The target was 5'-deoxynucleotidase.

Target sequence: MAPDAPETNDSPKPTSGIISEKDVPSTRWTPESALAELSSPPVPDTDSPLPFFHLLERLKTTKREGWRRFGIVHGESISDHMYRMSILTMMAPSSLSSRINIPHCTKMALIHDMAEALVGDITPVDPISKEEKSRRESETMDYLCTRLLGKFGGGLTGAEIRKVWQEYEDSETLEAKYVHDIDKMELLLQMMEYERGQEGRLDIGEFTWVATKIVLPEIKDWAEQVFEERRQFWKSVGKEPSWGGDRKSVA

Starting minibinder sequence: MSWIDYSSTAAEGYRWLMMAKRALEARLEQGDSPELRENLAEAEAAIEMYDSGEVTDSDFEDPR

Co-folded model of the target and the binder:
């Protein structure tokens, strides 16, 4: 663990001290290498679901690393983020909800970051390529769904989880696009809540750039409502906030 | 991009680090904390890796 810090994109998942002194890694990151760091790793290849249940606890205890970097030391966990996303998926306006399977979207929200139980929360400052991040997450989902769940219920539960995770990653179905937008919306809400909690002493408006990536009009509308709340908040504290990305896409 | 899947460039990483540095400095003006000082030192060390050229776009490249 600890930082101190590549053969770059094969480095073990970073934690506190994420950009540490560069090491030339002798082996690439694998789910097995991450599991070897645990004092009580799950026992694979049984018909019990308990090893999988226990591993999920890591989603409850792993902080969303990006917030820590801004001095938010008691920030949300990965599971806190996934939980609020799941509730948000139920709130689609009728123009959208009539076209998608809402319960499926709720399931997808609860599955989409499950690999972070081992991979952790990789941030933009981690020198890990998009492909390496994707490999780590894909291999982790394979491990969870086959090695931990492959003998449970004839393997059907693990296969379903893997399929839903892949649907999110592929981002081809309307459901997946919706859940991707919900992910960005949840981040925007959390940004605003952290700014309010610091009463004008914290400006993390760079995060507003994620709204430029929202594709569904219904979710763009929600994001604009957050931005109006943000304008009123910063006006009330008498300061001019920063905005991320191309603000033209917000106007 | 790691957090949001929308950007994986050295420029985006550097922007995050500069924003983090500014936020941590503002928090430290309000009250000293060993944890905040450690987080700031971490951010500054990371910024130095960008400034020295140790971190480049190739560390984030999506081979096409």
């Amino acid at each position: 663990m600890a930082p101190d810090a590549p053969e770059t994109n094969d480095s073990p998942k970073p934690t506190s001290g994420i950009i540490s002194e560069k090491d030339v890694p002798s082996t690439r990151w694998t789910p097995e290498s991450a599991l070897a760091e645990l004092s009580s790793p799950p026992v694979p290849d049984t018909d019990s679901p308990l090893p999988f249940f226990h591993l999920l606890e890591r989603l409850k205890t792993t902080k969303r690393e990006g917030w820590r970097r801004f001095g938010i030391v008691h920030g949300e966990s990965i599971s806190d983020h996934m939980y609020r996303m799941s509730i948000l998926t139920m709130m689609a306006p009728s123009s959208l909800s009539s076209r998608i399977n809402i319960p499926h979207c709720t399931k997808m929200a609860l599955i989409h970051d499950m690999a972070e139980a081992l991979v952790g929360d990789i941030t933009p400052v981690d020198p890990i390529s998009k492909e390496e991040k994707s490999r780590r997450e894909s291999e982790t989902m394979d491990y969870l769904c086959t090695r931990l769940l492959g003998k449970f219920g004839g393997g059907l539960t693990g296969a379903e989880i893997r399929k839903v995770w892949q649907e999110y990653e592929d981002s081809e179905t309307l459901e997946a696009k919706y859940v991707h937008d919900i992910d960005k919306m949840e981040l925007l809400l959390q940004m605003m809540e952290y700014e309010r909690g610091q009463e004008g002493r914290l400006d993390i408006g760079e995060f507003t750039w994620v709204a430029t990536k929202i594709v569904l009009p219904e979710i763009k509308d929600w994001a604009e409502q957050v931005f109006e709340e943000r304008r009123q908040f910063w006006k009330s504290v008498g300061k001019e906030p920063s905005w991320g990305g191309d603000r033209k896409s917000v106007a | 991009m790691s957090w949001i899947d929308y950007s994986s460039t050295a420029a985006e990483g550097y922007r995050w680090l500069m924003m983090a540095k500014r936020a941590l400095e503002a928090r430290l003006e309000q009250g000293d904390s060993p944890e905040l000082r450690e987080n700031l030192a971490e951010a500054e060390a990371a910024i130095e890796m960008y400034d020295s050229g140790e971190v480049t776009d190739s560390d984030f490249e999506d081979p096409r």

All structures and binding outcomes described here were computed predictions, and none was measured.

## Variant 1: W3M

Replacing the binder's loop residue W3 with methionine left computed binding about level. Neither the starting design nor the variant could be placed reliably on the target, so the indole and the flexible thioether could not be compared by their contacts. The starting design remained the incumbent.

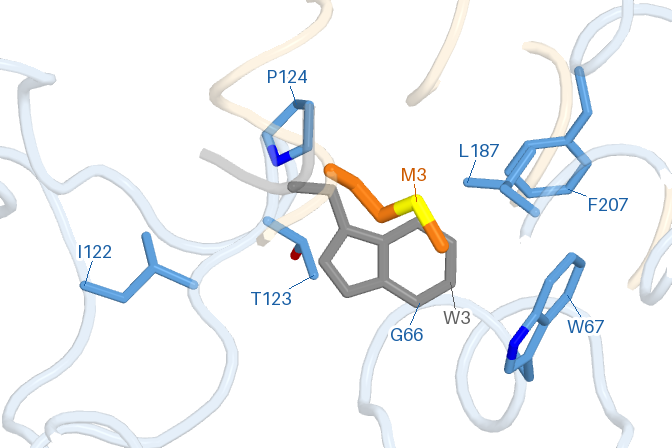
W3M near target W67, I122, T123, L187 and F207, with the old side chain in gray, the new one in orange and target residues in blue. Here and below, any dashes link polar atoms that lie close in one sampled model; the text counts only contacts that most of the models share.

## Variant 2: M49D

M49D, in the binder's second helix, brought no appreciable predicted change. The binding mode was as uncertain with a short acid here as with the hydrophobic methionine, and the replacement was dropped.

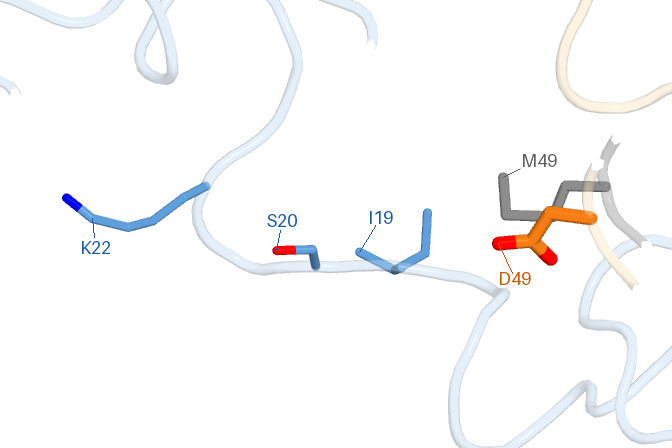
M49D beside target I19, S20 and K22.

## Variant 3: L24A

L24A, in the first helix, gave a large predicted gain. The binder now adopted a well-defined position on the target, although A24 itself made no consistent contact. Without a reliable earlier pose for comparison, the contacts did not explain the gain. This variant became the incumbent.

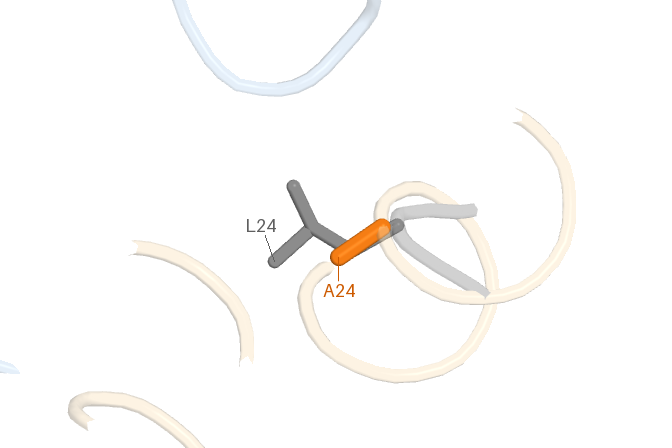
L24A with the old binder overlaid on the new pose and no target residue near enough to draw.

## Variant 4: D5L

Computed binding went down sharply with D5L, in the binder's N-terminal loop. D5 had rested against target K133 and formed a salt bridge with it, whereas the variant had no dependable pose. Leucine cannot pair with a lysine's charge, so the replacement probably removed an anchor for the loop. D5 was retained.

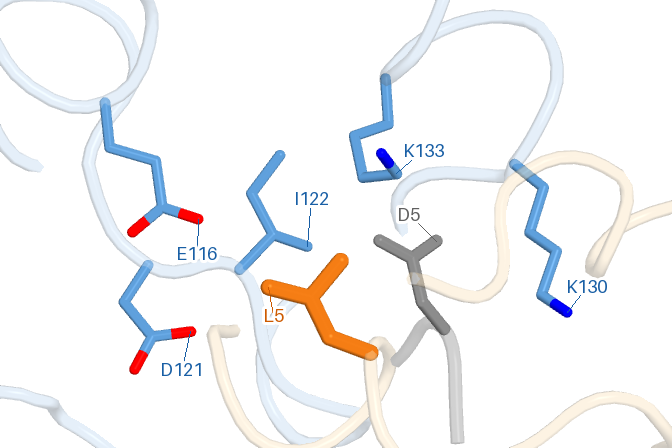
D5L overlaid on the earlier design's pose, near target E116, D121, I122, K130 and K133.

## Variant 5: E42Y

A predicted loss followed E42Y in the second helix. The glutamate's salt bridge to target R69 gave way to simple packing by the tyrosine. Binder N39 gained a hydrogen bond to the backbone of target R68, but binder W16 lost contact with target T123 and V125. An acid appeared to suit R69 better than a bulky ring, and E42 stayed.

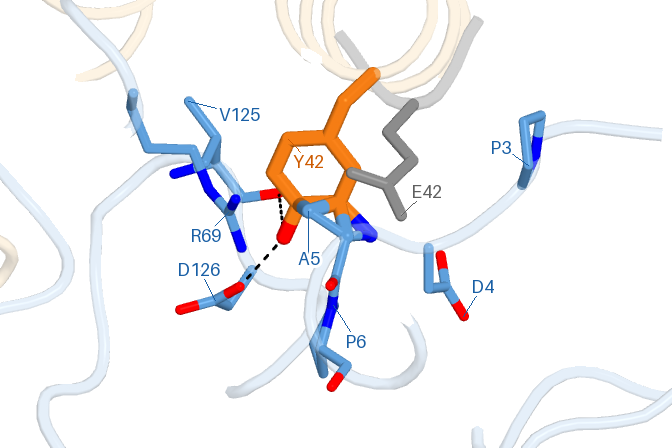
E42Y with target R69, V125, D126 and the stretch from P3 to P6.

## Variant 6: D59T

D59T, in the binder's C-terminal loop, made little difference to computed binding. Threonine lay against target S129 and kept the main-chain hydrogen bond with target K130, as aspartate had, while binder F60 added contact with that lysine. A bond between backbones needs no particular side-chain charge, which may explain the tolerance. The incumbent stood.

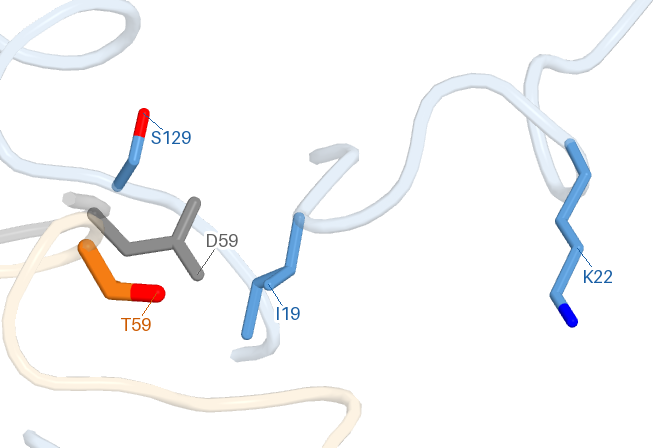
D59T alongside target I19, K22 and S129.

## Variant 7: V55A

Trimming the binder's loop residue V55 to alanine caused a large predicted loss. Neither side chain touched the target consistently, but binder D62 lost its salt bridge to target K130 and binder P63 left target S134. Binder M1 picked up contact with target Y168. The effect seemed indirect, with the branched valine perhaps holding the C-terminal loop in shape. V55 was kept.

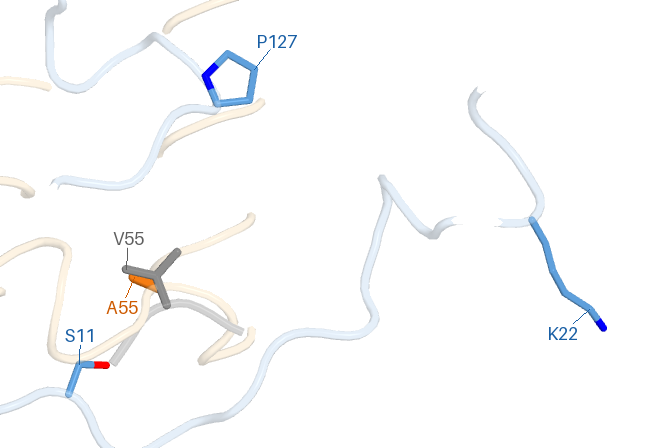
V55A with target S11, K22 and P127.

## Variant 8: S7P

With S7P in the N-terminal loop, computed binding fell steeply. The backbone of S7 had hydrogen-bonded to target K130, whereas proline sat against target I18 and P124 in a shifted pose. Binder R27 and N39 gained hydrogen bonds to the target backbone, but binder S2 lost its hold on target E116 and I122. Proline restricts backbone geometry and probably forced the loop onto a poorer path. The variant was set aside.

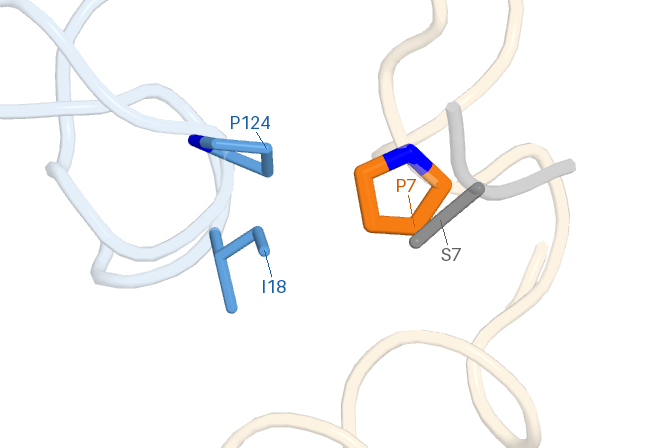
S7P near target I18 and P124, with the old binder overlaid on the new pose.

## Variant 9: L17R

L17R, in the first helix, produced a large predicted loss. Leucine had covered target P124 and V125, and arginine retained only V125. The binder moved, and despite some new contacts its M1 and S2 lost backbone hydrogen bonds to target R64 and E116, respectively. A long, charged side chain was probably a poor match for this small nonpolar patch, and L17 stayed.

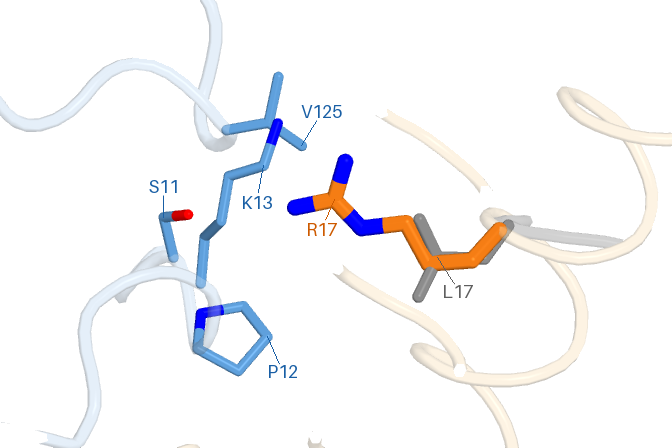
L17R near target S11, P12, K13 and V125, with the old binder overlaid on the new pose.

## Variant 10: S2Y and M49R

Together, S2Y in the N-terminal loop and M49R in the second helix left computed binding essentially unchanged. S2 had hydrogen-bonded to target E116 and touched I122 and K133, while tyrosine lay against target R64, W67 and L187 instead. Binder R49 preserved methionine's contact with target P127 and added a hydrogen bond to the backbone of target V125. Gains and losses may have cancelled, but the two effects could not be separated. Neither replacement was carried forward.

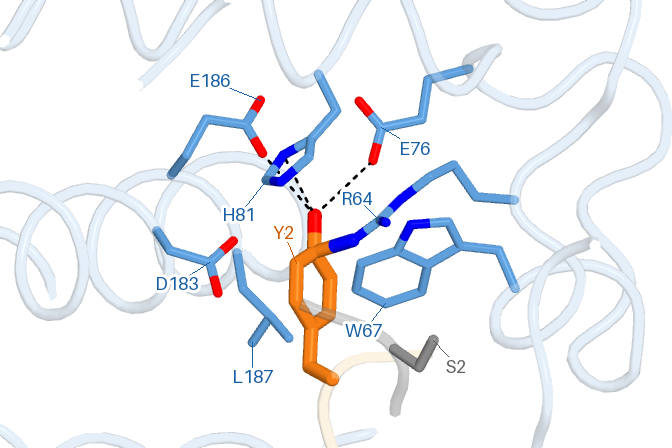
S2Y among target R64, W67, D183 and L187, with the old binder overlaid on the new pose.

## Variant 11: M19S and N39L

Computed binding went up when M19S in the first helix was combined with N39L in the second. Serine kept methionine's contacts with target F70 and E206, gave up F207 and added a hydrogen bond to E206. Leucine settled against target R68 and R69, which asparagine had only grazed, plausibly using the nonpolar stems of those arginines.

Elsewhere, binder A20 reached target R69 and binder R27 bonded to the backbone of target G71, while the N-terminal loop lost some hydrogen bonds. Neither replacement could be credited alone, and both entered the incumbent.

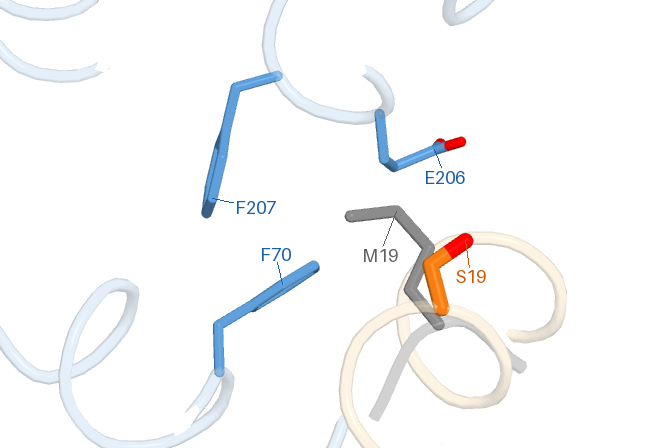
M19S beside target F70, E206 and F207.

## Variant 12: D59G

The C-terminal loop replacement D59G led to a predicted loss. Aspartate had contacted target S129 and shared a backbone hydrogen bond with K130, but glycine only brushed them. Contacts also rearranged at the binder's N-terminus, where S2 lost its hydrogen bond to target E137. Since threonine had been tolerated here, glycine's flexibility and lack of a side chain were likelier causes than the missing charge. The incumbent kept D59.

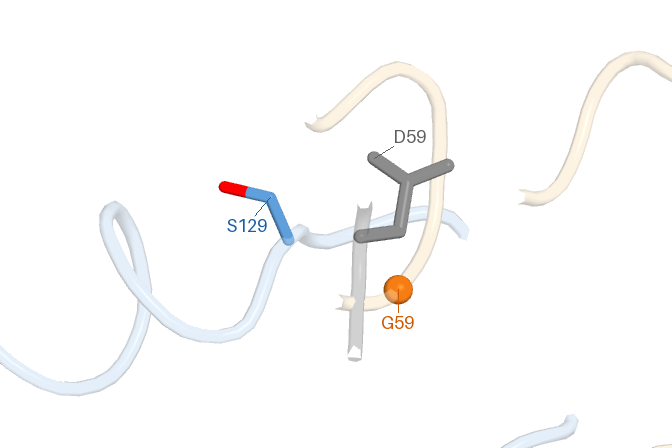
D59G next to target S129.

## Variant 13: S7Y

S7Y, in the N-terminal loop, yielded a predicted gain. Tyrosine preserved the backbone hydrogen bond to target K130, and also hydrogen-bonded to target E206 and leaned on W209. Binder R15 gained contact with the same tryptophan, binder Y6 exchanged packing against it for a backbone hydrogen bond, and binder S19 lost its bond to E206. Unlike proline, tyrosine apparently extended the loop's reach without disturbing its path. The variant took over as incumbent.

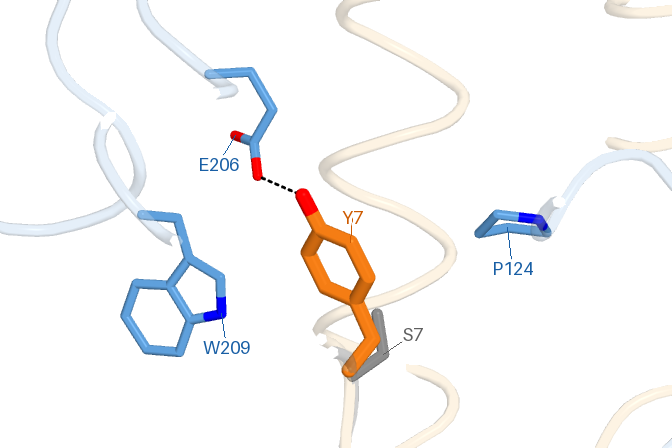
S7Y with target P124, E206 and W209.

## Variant 14: D5Q

D5Q, in the same loop, sent computed binding down. Glutamine still touched target K133 but could not replace aspartate's salt bridge. Binder I4 also lost contact with that lysine, and binder E35 lost its salt bridge to target R68. As with leucine, the missing negative charge was the likely cause, and the replacement was not kept.

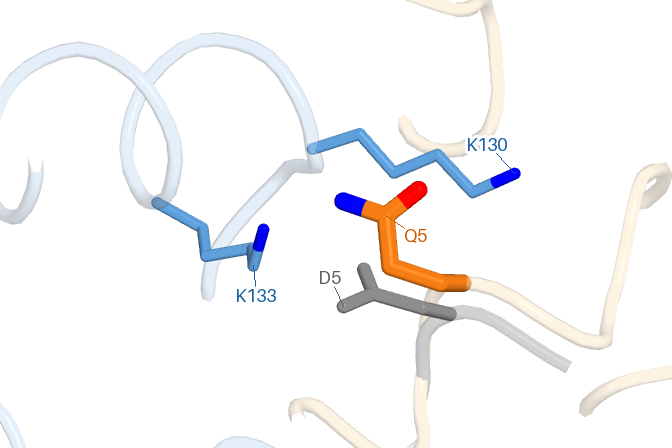
D5Q beside target K130 and K133.

## Variant 15: R27Q

Computed binding held steady with R27Q in the first helix. Arginine had hydrogen-bonded to target Q198 and the backbone of G71, whereas glutamine bonded to the backbone of target F70 and touched L202. The salt bridge from binder E35 to target R68 disappeared. Either hydrogen-bond donor seemed able to serve this stretch of target backbone, and the incumbent retained R27.

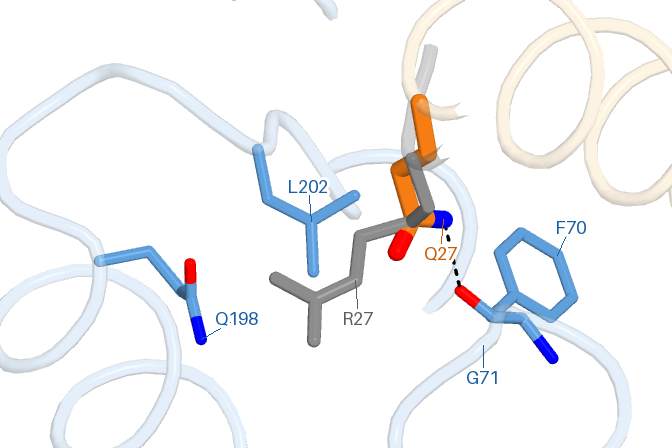
R27Q among target F70, G71, Q198 and L202.

## Variant 16: D5E

Lengthening the binder's loop residue D5 to glutamate gave neither a predicted gain nor a loss. The salt bridge to target K133 survived, with added packing, although binder L17 lost contact with target V125. Set beside leucine and glutamine, this suggested that charge mattered more here than length. D5 remained in place.

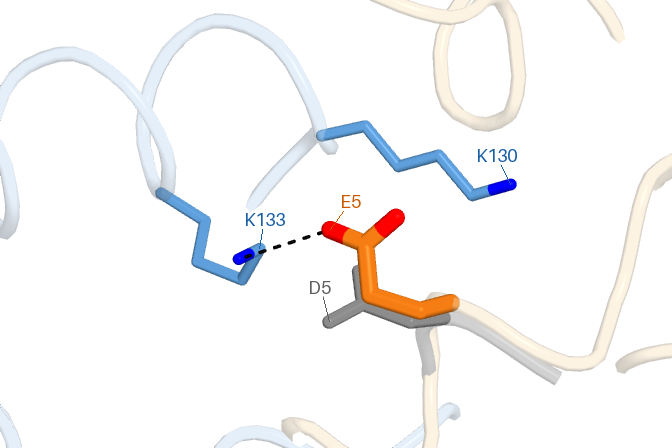
D5E beside target K130 and K133.

## Variant 17: A24L

Computed binding rose with A24L, which restored the starting residue in the first helix. Alanine had scarcely reached target F70, while leucine fitted against both R69 and F70. Binder R27 lost its hydrogen bond to target Q198.

The added nonpolar contact plausibly helped, yet removing this same leucine from the starting design had given a large predicted gain. Its value apparently depended on the replacements since made at binder positions 7, 19 and 39, though the contacts did not show how. The variant became the incumbent.

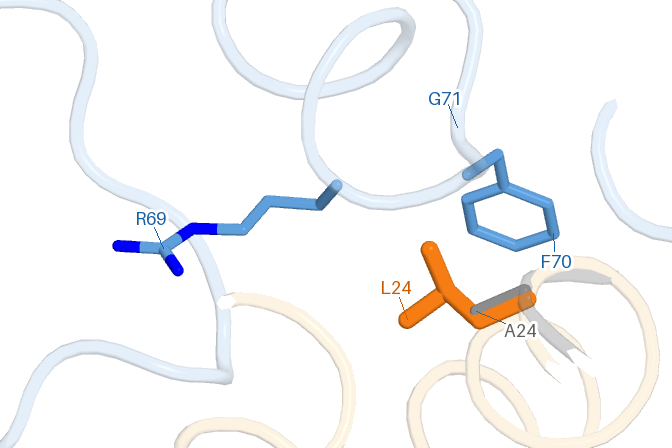
A24L with target R69, F70 and G71.

## Variant 18: S19W

S19W, in the first helix, resulted in a predicted loss. Tryptophan kept serine's contacts with target F70 and E206 and added R247, while binder S2 lost contact with target I122. The bulky ring may have been awkward to accommodate, but the contacts offered no clear explanation. S19 was retained.

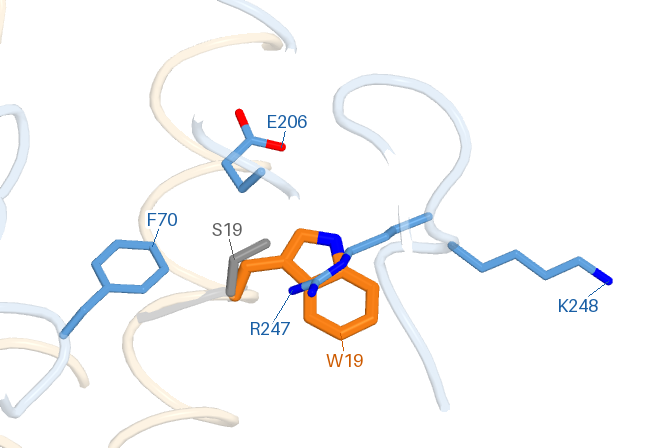
S19W near target F70, E206, R247 and K248.

## The best design

Variant 17 ranked best overall, with a large predicted gain over the start and a confidently modelled interface. It differed from the starting design by S7Y, M19S and N39L.

Final minibinder sequence: MSWIDYYSTAAEGYRWLMSAKRALEARLEQGDSPELRELLAEAEAAIEMYDSGEVTDSDFEDPR

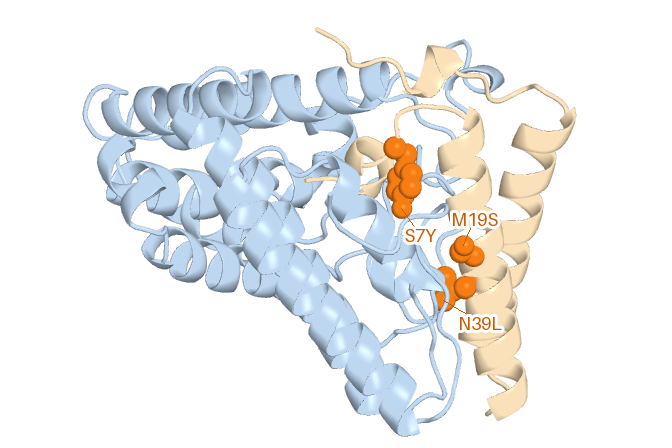
The whole final complex, with the target in pale blue, the binder in pale orange and the side chains changed by S7Y, M19S and N39L as orange spheres.

## What the predictions favored

The binder's N-terminal loop carried much of the modelled interface. Its M1 backbone bonded to target R64, H112 and D113, and its S2 to target E116 and E137. Binder W3 lay among target W67, L187 and F207, binder I4 paired backbones with target I122, and binder Y6 hydrogen-bonded to target D183. Those roles rested on the final structure, while the variants gave more direct support for an acid at binder position 5, facing target K133, and a tyrosine at position 7, reaching target E206 and W209.

Along the helices, the predictions favored nonpolar side chains against target R69, F70, P124 and V125, supplied by binder W16, L17 and, in the later background only, L24. They also favored an acid at binder position 42 for target R69, and serine at 19 with leucine at 39, supported as a pair. Binder position 27 accepted arginine or glutamine. In the C-terminal loop, valine was preferred at 55 despite its lack of steady target contact, and either aspartate or threonine at 59 maintained the backbone link to target K130.

The changes to avoid in the binder, according to these predictions, were neutral residues in place of the acids at 5 and 42, proline at 7, arginine at 17, tryptophan at 19, alanine at 55 and glycine at 59.